A tyrosine on a helix, next to a loop of mixed polar and hydrophobic residues, marks the site studied here on an NADH dehydrogenase from Bacillota, possibly a single domain of the enzyme. The binder was an antibody Fv. All structures and binding outcomes were computed, and none was tested experimentally.

Target: MVITVCVGSSCHLKGSYDVINELKKFIKDYNLEDRVELKADFCMGNCLRAVSVKIDDGKCLSIKPNNVEKFFREYVLGNLQ

Starting Fv: VH: EVKLVESEGGLVQPGSSMKFSCTASGFTEKPGKEAWVRQVPGKGLEWVANIRLKSGSTDYLDSLKSRFIISRDNAKNILYLQMSSLKSEDTATYYCARAGKKNPFEYWGQGTTLTVSS VL: DIVMTQSQKFMSTSVGDRVSVTCKASQNVYKFLAWYQQKPGQSPKALIYSASNRFSGVPDRFTGSGSGTDFTLTINNVQSEDLAYFCQQELYIPMTFGGGTKLEIK

Predicted complex (target, then binder):
């Protein structure tokens, strides 16, 4: 599984590095370092609302830094089966 | 034929050190991680440590972290467990185990017995 | 640490029976749960990964089910060599095992 976070200037102002740091924490805490890869990208679209994040080649999602745990449980843990 | 083979076990005195090796052969894919799991009489199976092939990162059972070191020679496909300051409670059969990129320990060695007795 | 509880340490059964081995996690491990078999004098053998998926070469008489905290290994047509079964969670470090369930074949 590859999680891609937008680090463009708009998403940077919305807390993209806080999102990245929280994702790194959860990947480590849930013993997923060998199953989940975290990447950054500058051009993901949908940067107008919150930090753009996608899983593999899926749809871009908008995530605020305080919602990273909910995202992780729902979209990462739920899909790794 | 895929196979994991642990080095010979032994009888040692408390305070001694010992090093186990585990040789992997016949595997065509590199593992996601390899681990040591021990079976302590009366306690069952206990995960000791793992090492991730890609990053080289390690995790340890907290009670063993100061005395046990897991390492790997990736070129030779040999997993190691260096054990120091051994105690009687370290008496167990030690298994090496290999996990694929998906999930838990699919492959296990035959086990090697460590006895720590005065 | 996550405590994995197999409440039945021993179960009496007969060849050909259907038995259910239970495993309870002290907190949500989602489907990050494996089952192993161990015969006397042998190393553990992997049966089930991700709560319900059989490893290659594992007979279909072994069925895993459950998620979250409550998990079951169902064994159909019990054989004379079906002796001990362990669950393990792999979501949290340390990756803890259940205490095991031994089948006593009559």
């Amino acid at each position: 599984m590859v999680i891609t976070v937008c680090v463009g200037s708009s998403c940077h102002l919305k807390g993209s590095y806080d999102v990245i740091n929280e994702l790194k924490k959860f990947i480590k805490d849930y013993n997923l370092e060998d199953r989940v890869e975290l990447k950054a990208d500058f051009c993901m679209g949908n940067c107008l609302r919150a930090v753009s994040v996608k899983i593999d080649d899926g749809k871009c999602l908008s995530i605020k830094p305080n919602n990273v745990e909910k995202f992780f449980r729902e979209y990462v843990l739920g899909n790794l089966q | 034929e895929v196979k994991l083979v642990e080095s010979e076990g032994g009888l040692v005195q408390p305070g001694s050190s010992m090093k186990f090796s585990c040789t992997a052969s016949g595997f065509t894919e590199k593992p996601g991680k390899e681990a040591w799991v021990r079976q302590v009489p009366g306690k069952g199976l206990e995960w000791v440590a793992n090492i991730r092939l890609k990053s080289g990162s390690t995790d340890y059972l907290d009670s063993l972290k100061s005395r046990f070191i897991i390492s790997r020679d990736n070129a030779k496909n040999i997993l190691y467990l260096q054990m120091s300051s051994l105690k009687s409670e370290d008496t167990a059969t030690y298994y090496c185990a290999r996990a694929g990129k998906k999930n838990p320990f699919e492959y296990w060695g035959q086990g090697t017995t460590l006895t720590v007795s005065s | 640490d996550i405590v994995m509880t197999q409440s039945q340490k021993f179960m009496s059964t007969s060849v050909g029976d259907r038995v259910s081995v239970t495993c309870k996690a002290s907190q949500n491990v989602y489907k990050f749960l494996a089952w192993y078999q161990q015969k006397p004098g042998q190393s553990p053998k992997a049966l089930i990964y991700s709560a319900s998926n059989r490893f290659s070469g594992v007979p279909d008489r072994f069925t895993g089910s459950g998620s979250g905290t409550d998990f079951t290994l169902t064994i159909n047509n019990v054989q004379s060599e079906d002796l001990a079964y362990f669950c393990q969670q792999e979501l949290y470090i340390p990756m803890t095992f259940g205490g095991g369930t031994k089948l006593e074949i009559k």

Numbering is sequential along each chain, and residues marked neither heavy nor light belong to the target. Initially, the light chain lay against Tyr30, Asn31, Leu32, Leu77, Leu80 and Gln81, while the heavy chain made polar contacts with Asn31, Glu33, Asp34 and Arg35. Each mutant was built on and compared with the baseline, the best design so far.

The first mutant combined light Leu91 to Ile and light Tyr92 to Ala, both at residues resting against target Tyr30. As modelled, this was a loss for binding. No reliable pose emerged, perhaps because the tyrosine had less surface to lie against.

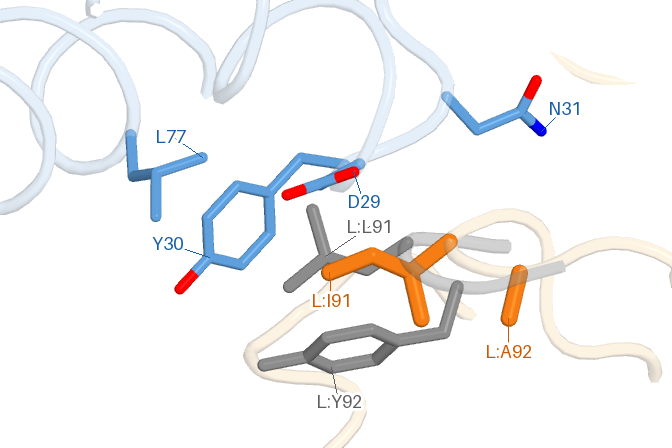
Light Leu91 to Ile and Tyr92 to Ala near target Tyr30, with old side chains gray, new ones orange and target residues blue. Dashes in these pictures mark polar contacts in a single prediction; some don't hold up in repeat predictions, and the text doesn't count them.

Light Leu91 to Pro and light Tyr92 to Phe altered the same pair, alongside heavy Ser57 to Thr, which had grazed Glu33. The predicted outcome was a large loss of binding. The Fv could not be placed with confidence; proline may have distorted the loop.

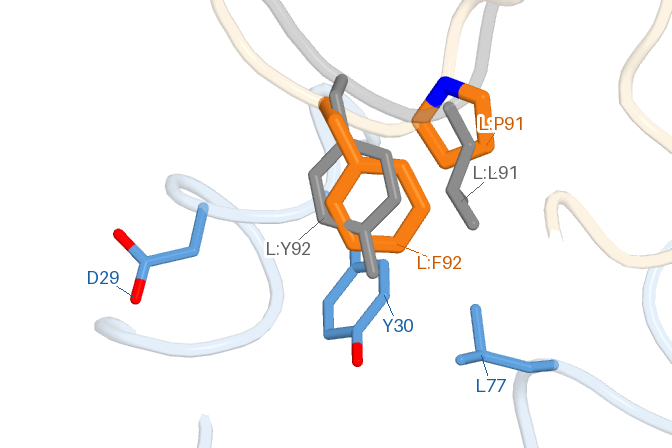
Light Leu91 to Pro and Tyr92 to Phe near target Asp29, Tyr30 and Leu77.

Heavy Asn103 to Asp and light Met95 to Thr changed residues that brushed Arg35 and Asn31, respectively. Predicted binding went down. The pose became uncertain, which such marginal contacts did not explain.

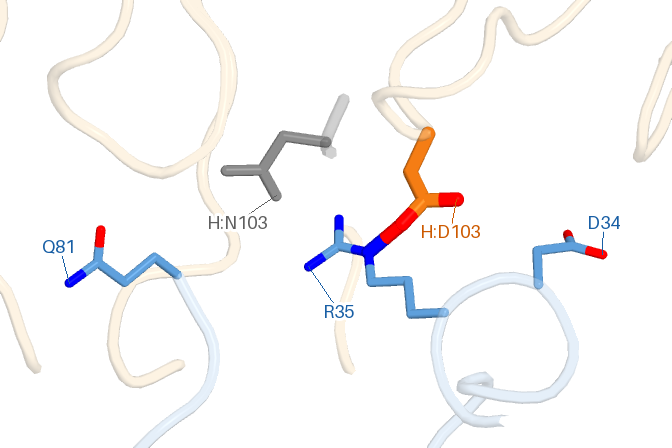
Heavy Asn103 to Asp near target Asp34, Arg35 and Gln81.

The next mutant joined heavy Lys54 to Glu, light Tyr30 to Gln and light Leu91 to Ser. The lysine had skimmed Glu37, while the light residues lay against Leu77 and target Tyr30. In the model, this was a severe loss for binding. No dependable pose remained, plausibly because polar groups replaced hydrophobic packing.

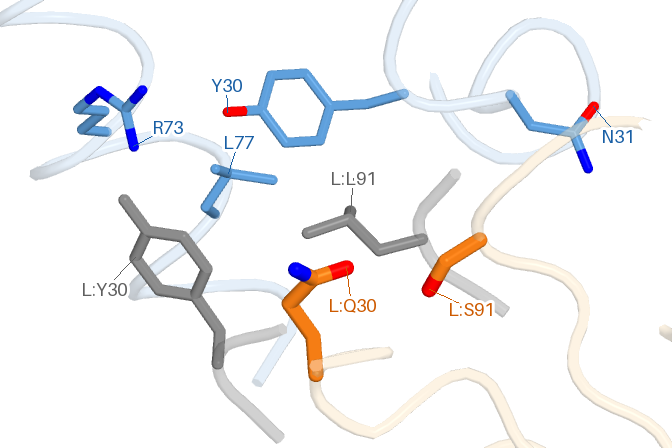
Light Leu91 to Ser and Tyr30 to Gln near target Tyr30 and Leu77.

Heavy Arg52 to His was paired with heavy Lys54 to Met, at the edge near Glu37. The arginine had hydrogen-bonded to Asn31 and formed a salt bridge with Glu33. The computed outcome was no real change in binding. Histidine hydrogen-bonded to Glu33 and Asp34, methionine made no lasting contact, and heavy Ser57 and Asp59 reached Lys28. These new bonds may have offset those lost, and the baseline stayed unchanged.

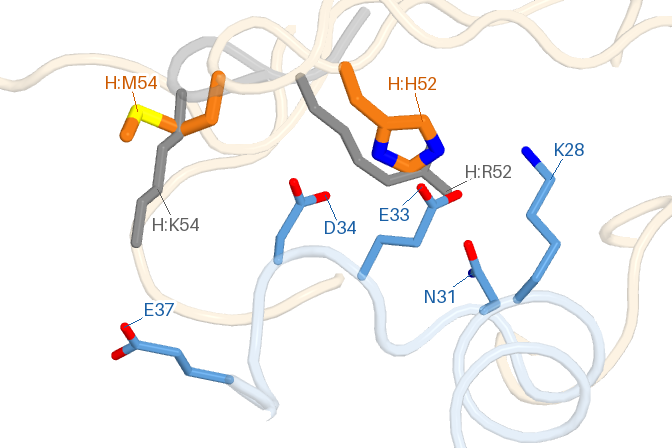
Heavy Arg52 to His and Lys54 to Met near target Lys28, Asn31, Glu33, Asp34 and Glu37.

Light Phe32 to Leu, Ser50 to Arg and Leu91 to Phe came next. Phe32 had nestled against target Leu32, Leu77 and Leu80, Ser50 had bonded to the Gln81 backbone, and Leu91 had met target Tyr30. Predicted binding fell sharply. With three contact points reshaped, the uncertain pose could not be traced to one swap.

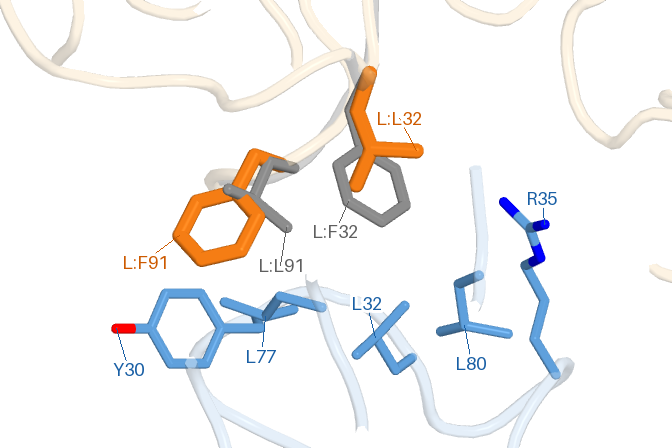
Light Leu91 to Phe and Phe32 to Leu, laid onto the earlier pose, near target Tyr30, Leu32, Leu77 and Leu80.

Light Tyr30 to Leu and light Leu91 to Val shrank the side chains covering Leu77 and target Tyr30. As modelled, the pair weakened binding. No clear pose was found, suggesting that hydrophobicity alone was insufficient.

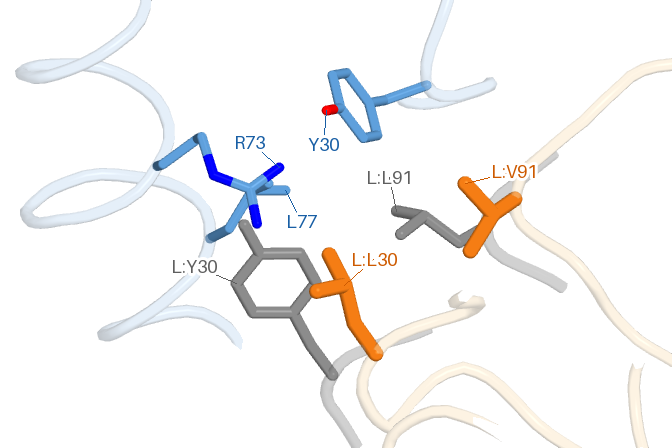
Light Leu91 to Val and Tyr30 to Leu near target Tyr30, Arg73 and Leu77.

Heavy Lys101 to Glu, at the fringe of Asp34 and Arg35, accompanied light Tyr92 to His, against target Tyr30. The predicted outcome was essentially unchanged binding. Histidine kept the packing, probably because it also offers a flat ring. The glutamate made no stable contact, and light Lys31 reached Gln81. Neither swap was retained.

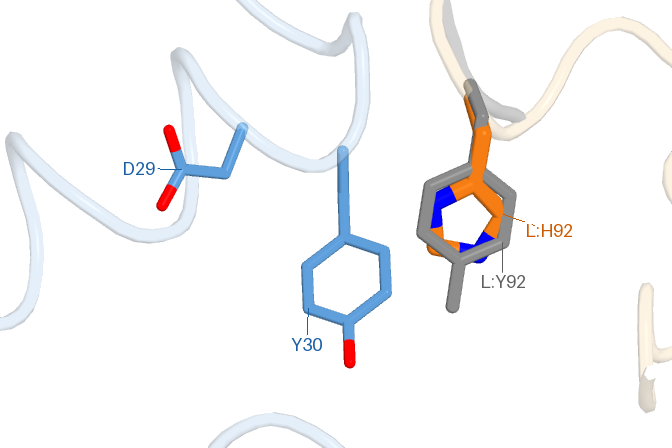
Light Tyr92 to His near target Asp29 and Tyr30.

Heavy Gly32 to Lys and heavy Lys33 to Arg both faced Asp34, which the glycine had grazed and the lysine had held in a salt bridge. Predicted binding went up, and this mutant became the baseline. The new lysine lay against Asp34, while arginine kept the bridge and added a hydrogen bond to Asn31. Light Phe32 also reached Arg35. Added positive charge and arginine's multiple hydrogen-bond donors probably suited this acidic loop.

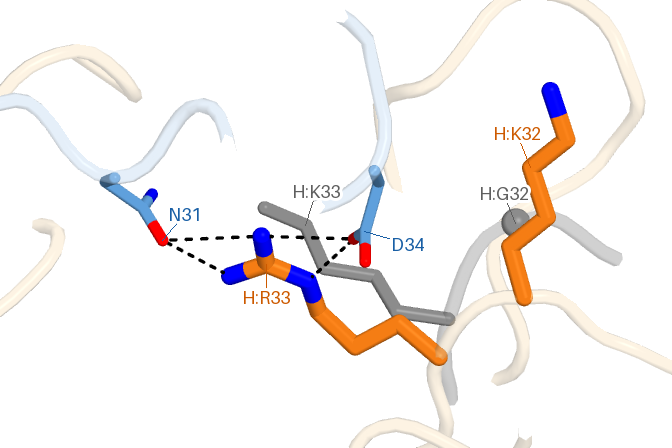
Heavy Lys33 to Arg and Gly32 to Lys near target Asn31 and Asp34.

Light Tyr30 to Arg and light Phe32 to Tyr changed the ring on Leu77 and the ring among the leucines and Arg35. In the model, this was a major loss for binding. No trustworthy pose survived; the arginine may have been repelled by Arg73, or the hydroxyl poorly accommodated among the leucines.

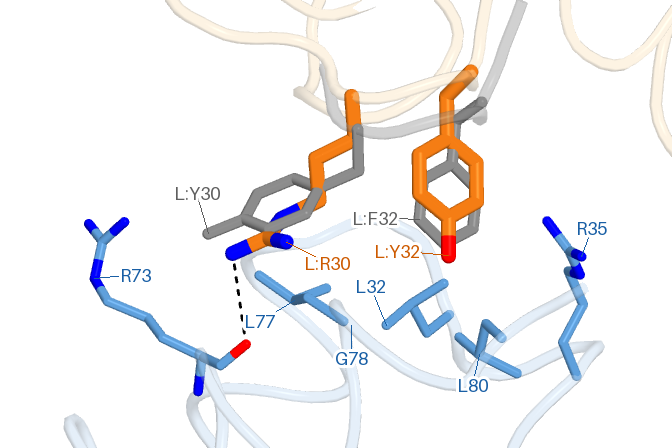
Light Phe32 to Tyr and Tyr30 to Arg near target Leu32, Arg73, Leu77 and Leu80.

Heavy Lys102 to Asn was combined with light Glu90 to Leu. The lysine by then had no persistent contact, and the glutamate bonded to Asn31 through its backbone. The computed outcome was a gain in binding, and both swaps were kept. Leucine preserved the backbone bond, asparagine only brushed Arg35, and light Phe32 left Arg35. These contacts did not explain the gain, although shedding unpaired charges may have helped.

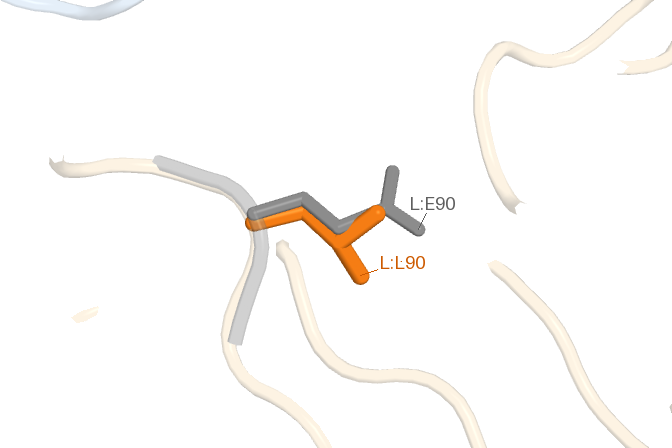
Light Glu90 to Leu, with no target residue close enough to be drawn.

Heavy Lys32 to Leu and light Phe32 to Met replaced the residues against Asp34 and the three leucines. Predicted binding dropped steeply. Heavy Leu32 still touched Asp34 but offered no charge, while methionine met Arg35 and Leu80 and lost target Leu32 and Leu77. Either change could have been costly.

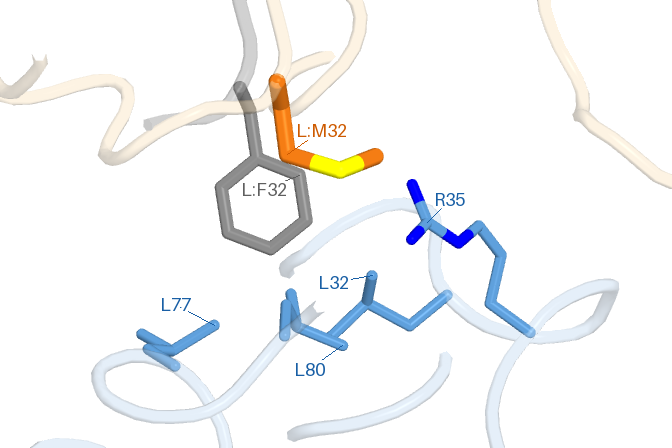
Light Phe32 to Met near target Leu32, Arg35, Leu77 and Leu80.

Light Tyr30 to Val and light Leu90 to Ile altered the residues touching Leu77 and bonding to Asn31. As modelled, this was a large loss for binding. Both contacts persisted, but light Phe32 lost target Leu32, suggesting that the β-branched replacements had disturbed neighbouring packing.

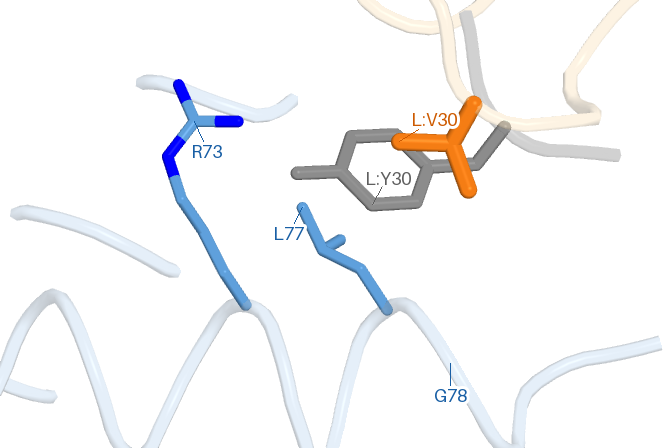
Light Tyr30 to Val near target Arg73, Leu77 and Gly78.

Heavy Asn103 to Gly, heavy Pro104 to Ala and light Tyr30 to Trp were made together. The asparagine by then lay against Arg35, the proline had no regular partner, and the tyrosine covered Leu77. The predicted outcome was stronger binding, and all three entered the baseline. Tryptophan spanned Arg73 and Leu77, while glycine only grazed Arg35 and alanine remained out of contact. Heavy Asn102 gained a backbone bond to Arg35, although heavy Arg52 lost Glu33. The wider ring and a more flexible heavy loop may both have contributed.

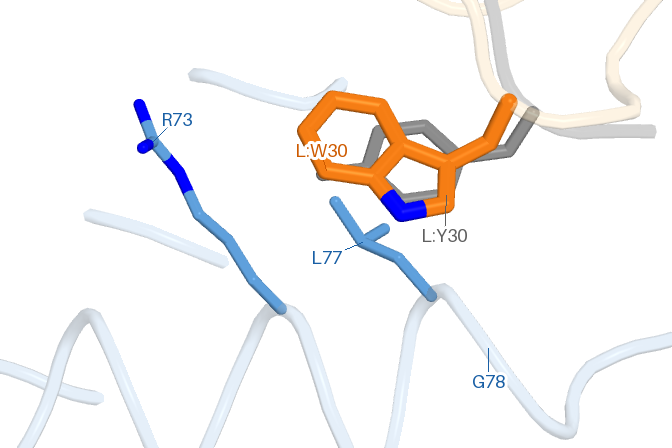
Light Tyr30 to Trp near target Arg73, Leu77 and Gly78.

Heavy Gly103 to Ala, beside Arg35, was paired with light Phe32 to Ile, among the leucines. Predicted binding went down. Alanine met Arg35 and heavy Arg52 regained its Glu33 bridge, but the heavy Asn102 backbone bond disappeared and isoleucine reached only Leu80. Reduced coverage of the leucines was a plausible cause.

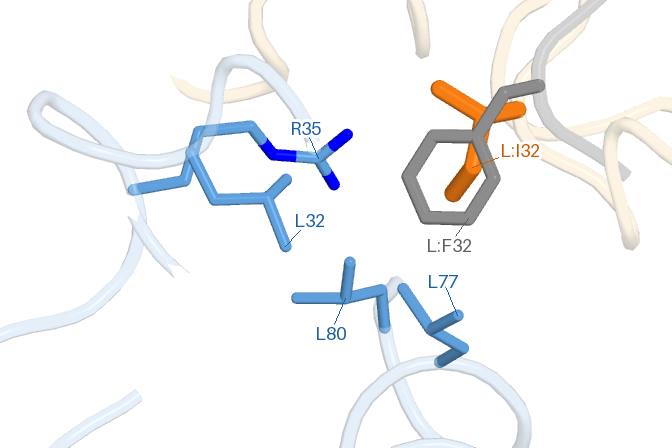
Light Phe32 to Ile near target Leu32, Arg35, Leu77 and Leu80.

Light Leu90 to Ala and light Leu91 to Phe changed the residues bonding to Asn31 and resting on target Tyr30. In the model, this was a severe loss for binding. The pose was unresolved, as in every mutant that replaced light Leu91, possibly reflecting a strict shape requirement.

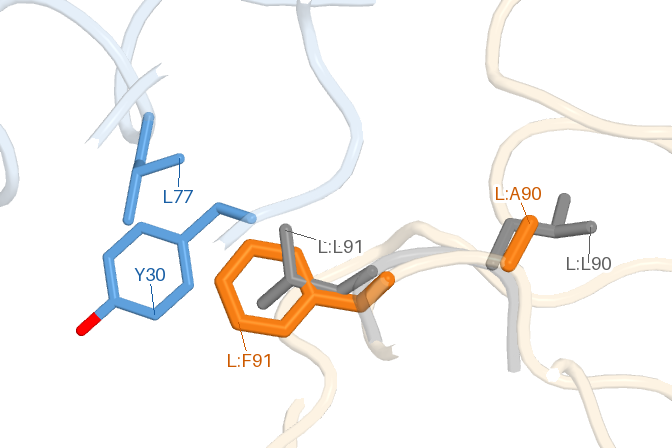
Light Leu91 to Phe and Leu90 to Ala near target Tyr30 and Leu77.

The best design carried heavy Lys32, Arg33, Asn102, Gly103 and Ala104 with light Trp30 and Leu90. Its predicted binding was far better than at the start, with moderate confidence in the interface.

Final Fv: VH: EVKLVESEGGLVQPGSSMKFSCTASGFTEKPKREAWVRQVPGKGLEWVANIRLKSGSTDYLDSLKSRFIISRDNAKNILYLQMSSLKSEDTATYYCARAGKNGAFEYWGQGTTLTVSS VL: DIVMTQSQKFMSTSVGDRVSVTCKASQNVWKFLAWYQQKPGQSPKALIYSASNRFSGVPDRFTGSGSGTDFTLTINNVQSEDLAYFCQQLLYIPMTFGGGTKLEIK

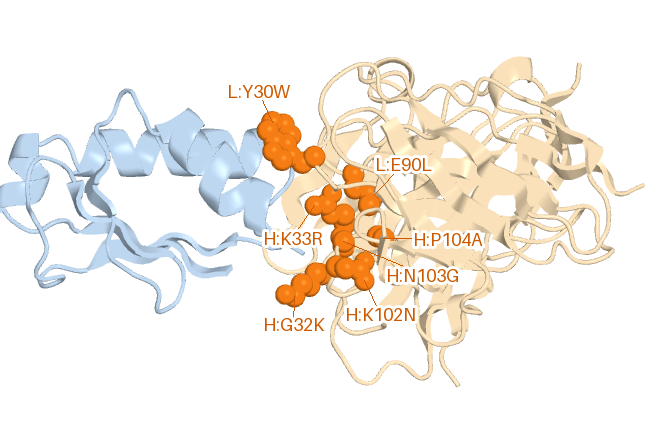
The final complex, with the target pale blue, the binder pale orange and side chains that differ from the start as orange spheres.

Overall, the predictions favored a large aromatic at light 30 over Arg73 and Leu77, phenylalanine at light 32 among the leucines, and leucine at light 91 with a ring at light 92 against target Tyr30. On the polar side, they favored basic residues at heavy 32 and 33 facing Asp34, and backbone bonds from light Leu90 to Asn31 and from a flexible heavy loop to Arg35. Heavy 52 tolerated another hydrogen-bonding side chain. They argued against smaller or charged residues at light 30 and every tested replacement of light Phe32 or Leu91, although no swap was examined alone.